Engineer: What is the target?

Analyst: A bacterial VapC45 PIN-like domain-containing protein, or possibly one domain of it.

Engineer: Here is the target sequence: MKKLLFDENISQRLVEFVNRESRLVEMAHIRQRGWSGLPDNQWIPKATQQGFVIVTGDRNETTRGYTTADLKAMGARVILLGQFWDHLGRWERAKWLVNHIEAIVNLANGMPNGTVYLVNKRGKHRAL

And the starting 63-residue minibinder: SSDDDDNRALLRRIFDALLDAFLDALDDIERSGGSGDDDDIIEEIFFEILRALWRAYRKALRS

Backbone model:
């Protein structure tokens, strides 16, 4: 069963709430892991080695320091939330995650190593 | 689709409508000048209501 790690651009309180209330899989936050403040080139390999599927709203490869190709080559499993995420307020983000967390978990359970998916507002995905 | 699929779609629409109404109410409260300590209280109320609605929705889906 796959486990999820959420990036800082998804509220830790929201992740803790969804984890506790849904009880689907282990859901952790980068801050809970003590990885807050680490550059992406340090925490992403750690998360990958520990078997996490990474969920993040940060699609900007320049900010991350990793291209999509780099993520695939290192064997990471990444679910990117599309541009819609940037336009949601914090309460709307909570509504969205509650509505789509089952679909995200189902997607994560089927992800091979080195897979990057982009998820849109309707919860549909495509491979990058 | 089946009667079960129609019921699930209706329950989804009801859940979404209730949550949207709640979000609108929260937005109104925040525009009224809530900040600092009020923000913490508003967030606690938000998650308590979200918990109740989500639990009710999931329970309705199982029945």
């Amino acid at each position: 069963m796959k486990k999820l790690l959420f990036d800082e651009n998804i509220s830790q309180r929201l992740v803790e709430f969804v984890n506790r209330e849904s009880r689907l899989v282990e859901m952790a936050h980068i801050r809970q892991r003590g990885w807050s403040g680490l550059p992406d080139n340090q925490w992403i390999p750690k998360a990958t080695q520990q078997g996490f599927v990474i969920v993040t709203g940060d699609r900007n490869e320049t900010t991350r320091g990793y291209t999509t190709a780099d993520l695939k080559a290192m064997g990471a499993r990444v679910i990117l939330l599309g541009q819609f995420w940037d336009h949601l307020g914090r309460w709307e983000r909570a509504k969205w995650l509650v509505n789509h967390i089952e679909a995200i978990v189902n997607l994560a359970n089927g992800m091979p190593n080195g897979t990057v998916y982009l998820v849109n507002k309707r919860g549909k995905h495509r491979a990058l | 689709s089946s009667d079960d699929d129609d019921n699930r779609a209706l329950l989804r629409r009801i859940f979404d409508a209730l949550l949207d109404a709640f979000l609108d109410a929260l937005d109104d409260i925040e525009r009224s000048g809530g900040s600092g300590d009020d923000d913490d209280i508003i967030e606690e109320i938000f998650f308590e209501i979200l918990r109740a609605l989500w639990r009710a929705y999931r329970k309705a889906l199982r029945s």

What is the site like?

Analyst: It is helical, with target F17, W91 and V98 offering nonpolar surface among the charged R13, R20, E21, R90 and K95. Two binder helices lie against it. Nothing here is measured: structures and outcomes alike come from a prediction model. Each candidate is compared with the parent, the best design so far.

Engineer: Does R12→K + R58→M make the binder weaker?

Analyst: Yes, it is predicted to be weaker. K12 hydrogen-bonds to target N99, but M58 gives up arginine's salt bridge and backbone hydrogen bond to target E21, the likelier cost.

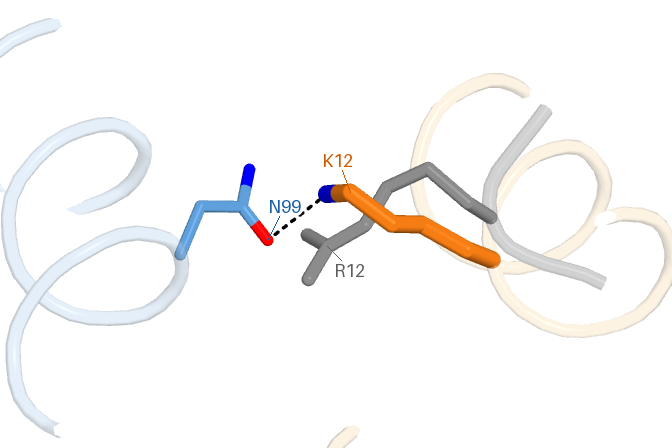
Close-up of R12→K by target N99, with the old side chain gray, the new one orange and target residues blue. Throughout, dashed lines are the polar contacts of just the one model drawn; some don't hold up in repeat predictions, and the text doesn't count them.

Engineer: Is binding lost with E30→N + E43→F?

Analyst: Yes, predicted binding declines sharply, and the model cannot place the binder reliably. In the parent, these glutamates pair with target R90 and R13, respectively, and both touch target W91. Neither replacement can form a salt bridge.

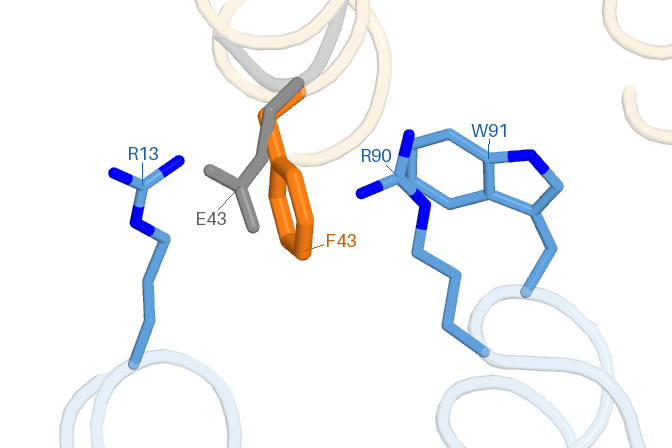
Close-up of E43→F with target R13, R90 and W91.

Engineer: What is the net effect of D16→E + W54→Y?

Analyst: A computed net loss. E16 only grazes target K95 and N99. The smaller ring of Y54 misses target F17, V18 and I101, which tryptophan reaches, and binder R58 loses its salt bridge.

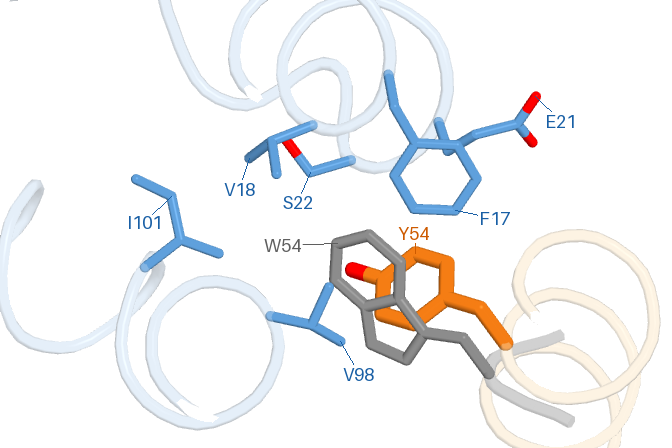
Close-up of W54→Y with target F17, V18, E21, S22, V98 and I101.

Engineer: Would L50→H + R51→Q weaken binding?

Analyst: Yes, greatly, in the prediction, and no dependable pose emerges. Binder L50 sits against target F17 and V98, a greasy spot that probably suits polar histidine poorly. Glutamine also forfeits the salt bridge from R51 to target E21.

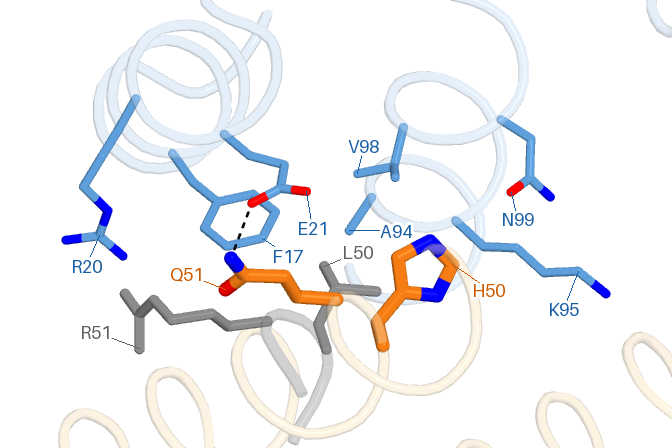
Close-up of L50→H + R51→Q near target F17, R20, E21 and V98.

Engineer: Do we lose binding with L23→A + L50→F?

Analyst: Yes, modelled binding falls steeply, leaving the pose uncertain. Alanine offers target W91 and E92 less surface, while phenylalanine may crowd target F17 and V98. Either could be responsible.

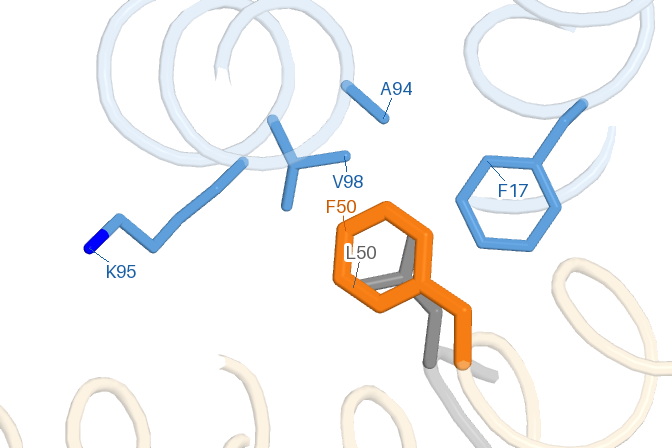
Close-up of L50→F with target F17, A94, K95 and V98.

Engineer: Where does E43→N + F47→L leave us?

Analyst: With a large predicted loss and no trustworthy placement. The changes remove both a charge partner for target R13 and an aromatic ring lying against target R13, L14 and F17.

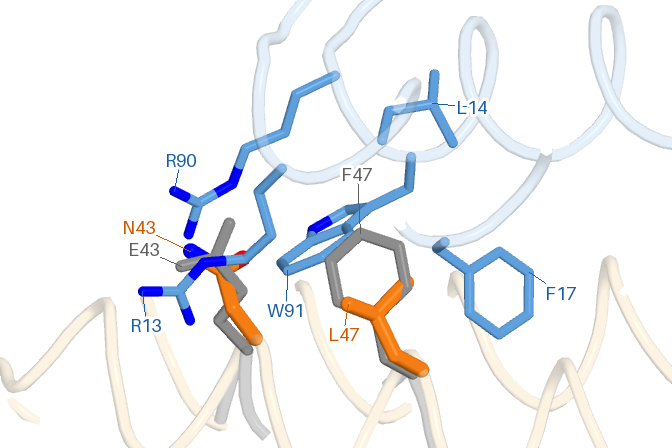
Close-up of E43→N + F47→L near target R13, L14, F17 and W91.

Engineer: Is W54→Y + R58→K a weaker binder?

Analyst: Yes, it is expected to be. Tyrosine again covers less than tryptophan, and binder L50 slips off target V98. K58 keeps the positive charge but only brushes target E21 and S22, so charge alone seems insufficient there.

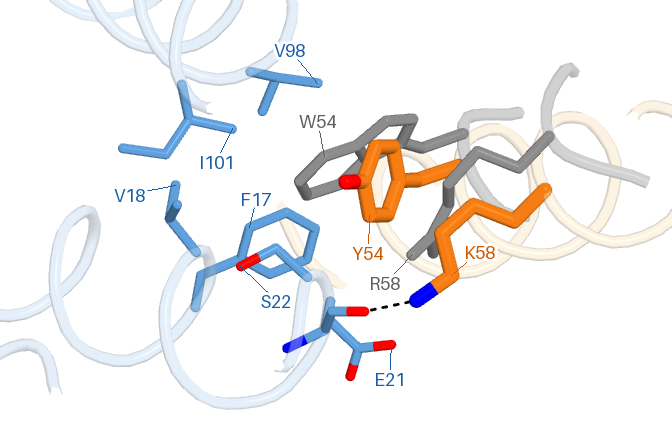
Close-up of W54→Y + R58→K near target F17, E21, S22 and V98.

Engineer: Does binding suffer with D20→E + R51→E?

Analyst: Yes, predicted binding drops heavily. Binder E20 keeps the salt bridge to target K95, but E51 puts a negative charge beside target E21, and repulsion is plausible. Binder R58 also leaves that glutamate for target E102.

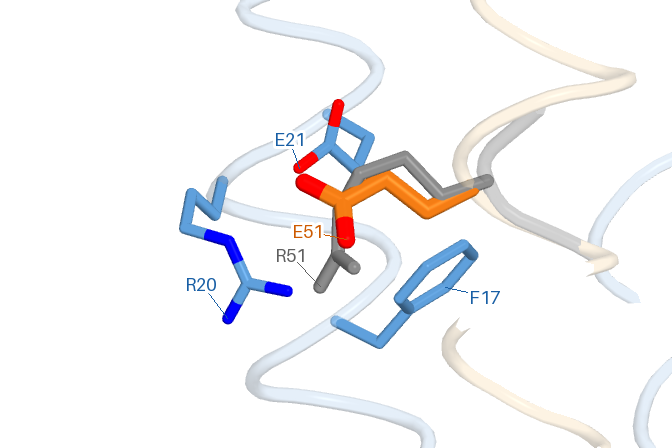
Close-up of R51→E with target F17, R20 and E21.

Engineer: What does L23→V + D27→M do overall?

Analyst: It gives a predicted net gain and becomes the parent. V23 keeps target W91 and E92 and adds K95. M27 rests against target E92, where aspartate made no lasting contact. Extra packing and one less acid near that glutamate may outweigh the lost hydrogen bond from binder D16 to target N99.

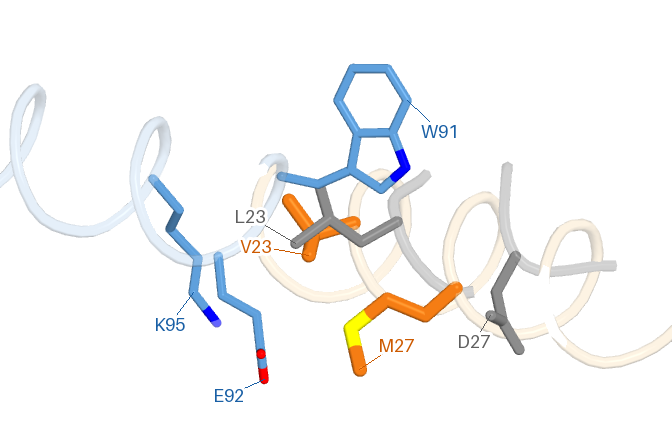
Close-up of L23→V + D27→M with target W91, E92 and K95.

Engineer: Does L26→S + F47→Y weaken this parent?

Analyst: No, it is modelled as stronger, and both substitutions carry forward. Y47 keeps phenylalanine's contacts and extends to target A94. S26 still touches target W91, which gains binder M27 while losing packing from binder E30 and I42. The longer aromatic may help, but the credit cannot be divided.

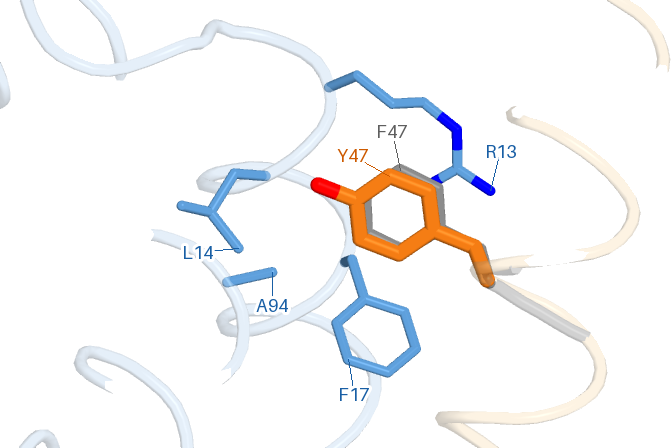
Close-up of F47→Y with target R13, L14, F17 and A94.

Engineer: Is binding lost with E43→T + W54→Y?

Analyst: Yes, computed binding declines. T43 stays against target W91, and binder E44 picks up a salt bridge to target R13. Y54, however, retains only target E21 and V98, and binder L50 loses that valine.

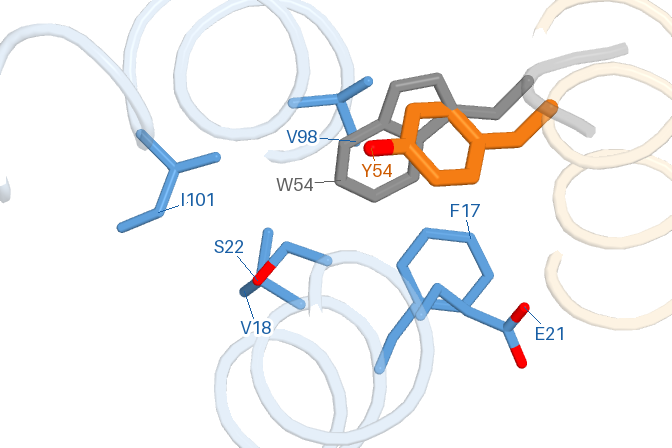
Close-up of W54→Y with target F17, V18, E21, S22, V98 and I101.

Engineer: What is the net effect of D16→R + E43→T?

Analyst: Essentially none is predicted, so the parent stays. Binder position 16 only skims target N99 either way. T43 again touches target W91 while binder E44 pairs with target R13. That tolerance points to W54→Y as the previous candidate's problem.

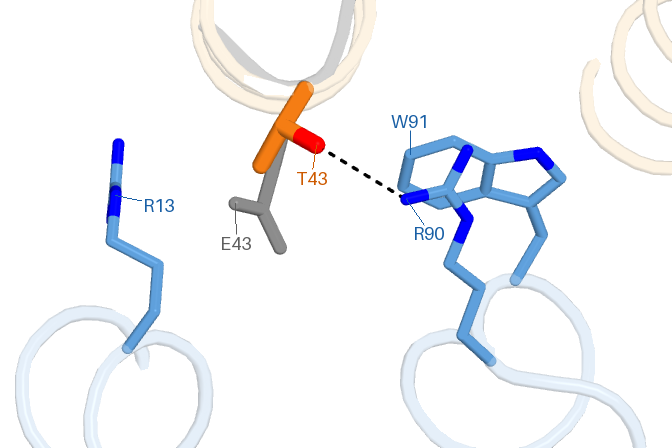
Close-up of E43→T with target R13, R90 and W91.

Engineer: Is R12→K + S63→Q any weaker?

Analyst: Not weaker, just about equivalent in the model, and the parent stands. Lysine preserves the hydrogen bond to target N99, and binder position 63 makes no lasting contact, though binder Y47 loses target A94. This suggests R58→M caused the first candidate's loss, albeit on another parent.

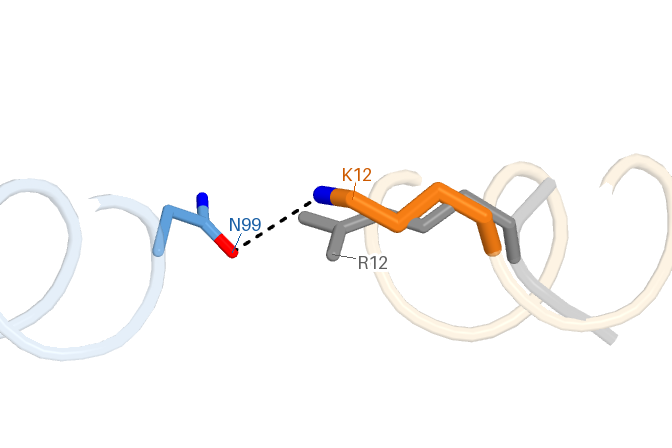
Close-up of R12→K with target N99.

Engineer: Does R51→Y + W54→F cost us binding?

Analyst: Yes, predicted binding falls. Y51 lies against target F17, R20 and E21, but F54 misses target V18, S22 and I101, and binder R55 loses its salt bridge to target E21. A smaller ring at 54 again seems a poor substitute.

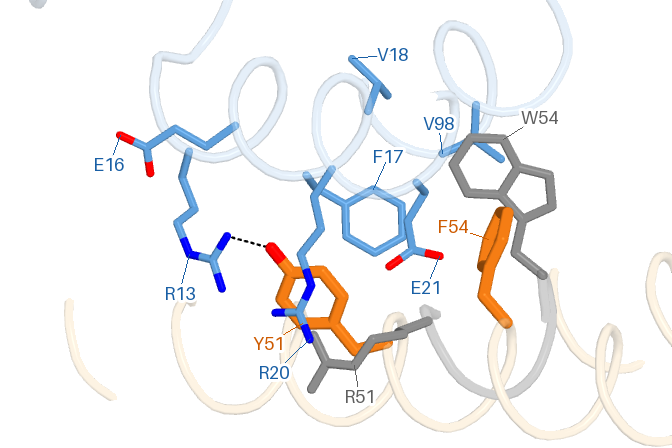
Close-up of R51→Y + W54→F near target F17, V18, R20, E21 and V98.

Engineer: How does L50→F + R51→L come out on balance?

Analyst: As a large computed loss, without a reliable pose. Both original residues touch target F17. Phenylalanine at 50 features in another severe loss, consistent with crowding, though it never appears alone.

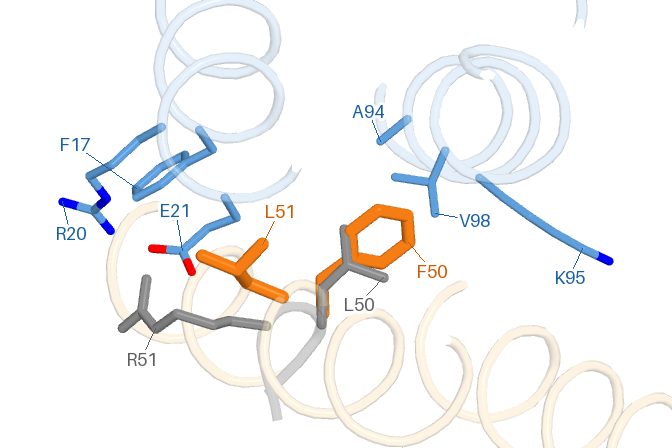
Close-up of L50→F + R51→L near target F17, R20, E21 and V98.

Engineer: Would F15→I + E43→G bind more weakly?

Analyst: Yes, much more weakly, by prediction. I15 loses phenylalanine's light touch on target V98 and N99, G43 hardly reaches target W91, and binder R12 loses its hydrogen bond. Glycine may also loosen the helix, since these modest contact changes hardly explain so large a drop.

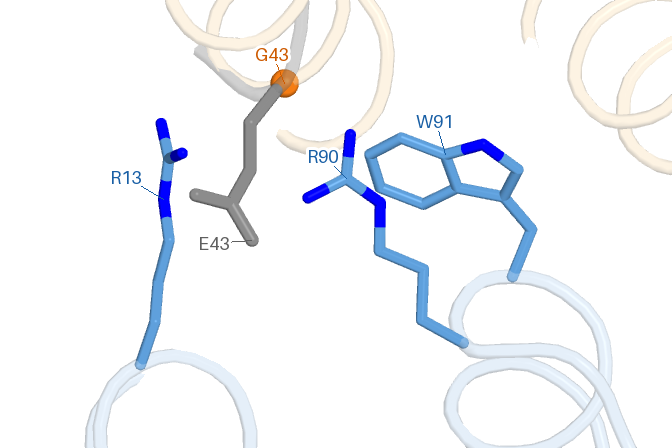
Close-up of E43→G with target R13, R90 and W91.

Engineer: Is binding lost with Y47→I + R58→Q?

Analyst: Yes, modelled binding declines sharply. I47 falls short of target A94, and Q58 lets go of target E21. Binder W54 also loses target V18, S22 and I101, suggesting that these positions help seat the second helix.

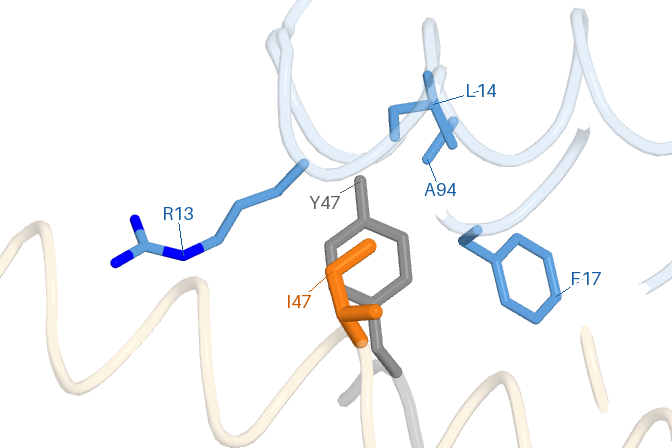
Close-up of Y47→I with target R13, L14, F17 and A94.

Engineer: What is the net result of N7→R + R51→A?

Analyst: A predicted net gain, so both are kept. Binder position 7 has no steady target contact before or after. A51 still touches target F17 and E21, without arginine's positive charge near target R13 and R20. Relieved repulsion may contribute, although binder R55 now sits near target R20. Other uncharged residues at 51 appear in losing candidates, so small size or the accompanying substitutions may matter.

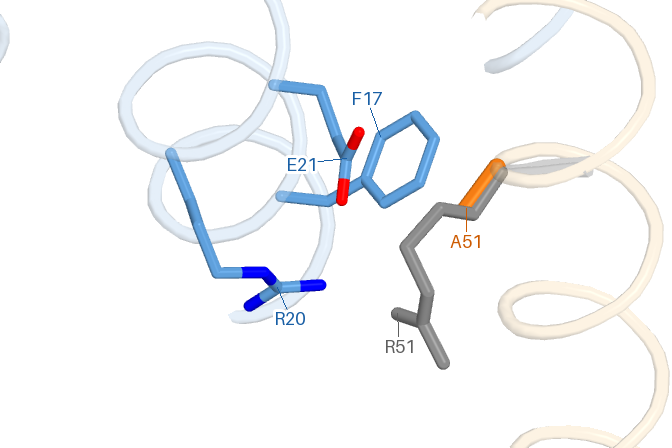
Close-up of R51→A with target F17, R20 and E21.

Engineer: Which design is best overall?

Analyst: That one, carrying N7→R + L23→V + L26→S + D27→M + F47→Y + R51→A. It is predicted to bind far better than the start, with a confidently modelled interface.

Its sequence is: SSDDDDRRALLRRIFDALLDAFVDASMDIERSGGSGDDDDIIEEIFYEILAALWRAYRKALRS

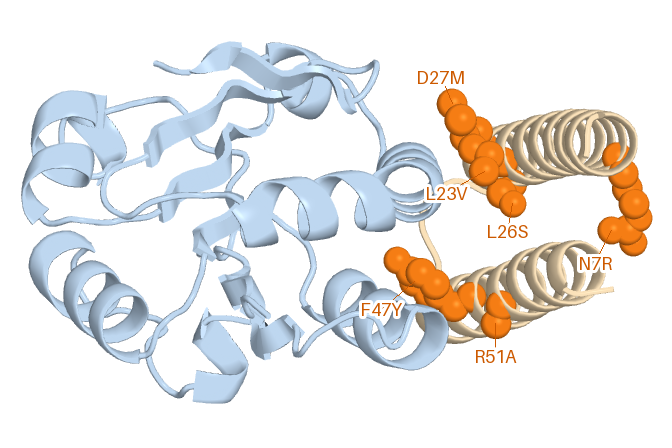
The final complex, with the target pale blue, the binder pale orange and side chains that differ from the start as orange spheres.

Engineer: So what does this target want from a binder?

Analyst: The predictions favor a nonpolar core on the second helix: W54 spanning target F17, V18, V98 and I101, leucine at 50, and an aromatic at 47 beside target R13 and L14, with little A51 alongside. Binder V23, S26, M27 and F46 surround target W91.

Around that core they favor complementary charges: binder R55 and R58 for target E21, D20 for target K95, E30 and D39 for target R90, and an acid at 43 or 44 for target R13. Arginine or lysine at 12 serves target N99.

They disfavor smaller rings at 54, histidine or phenylalanine at 50, an acid at 51, glycine at 43, aliphatic residues at 47 and replacing R58. Because the substitutions come in pairs, each preference remains an inference.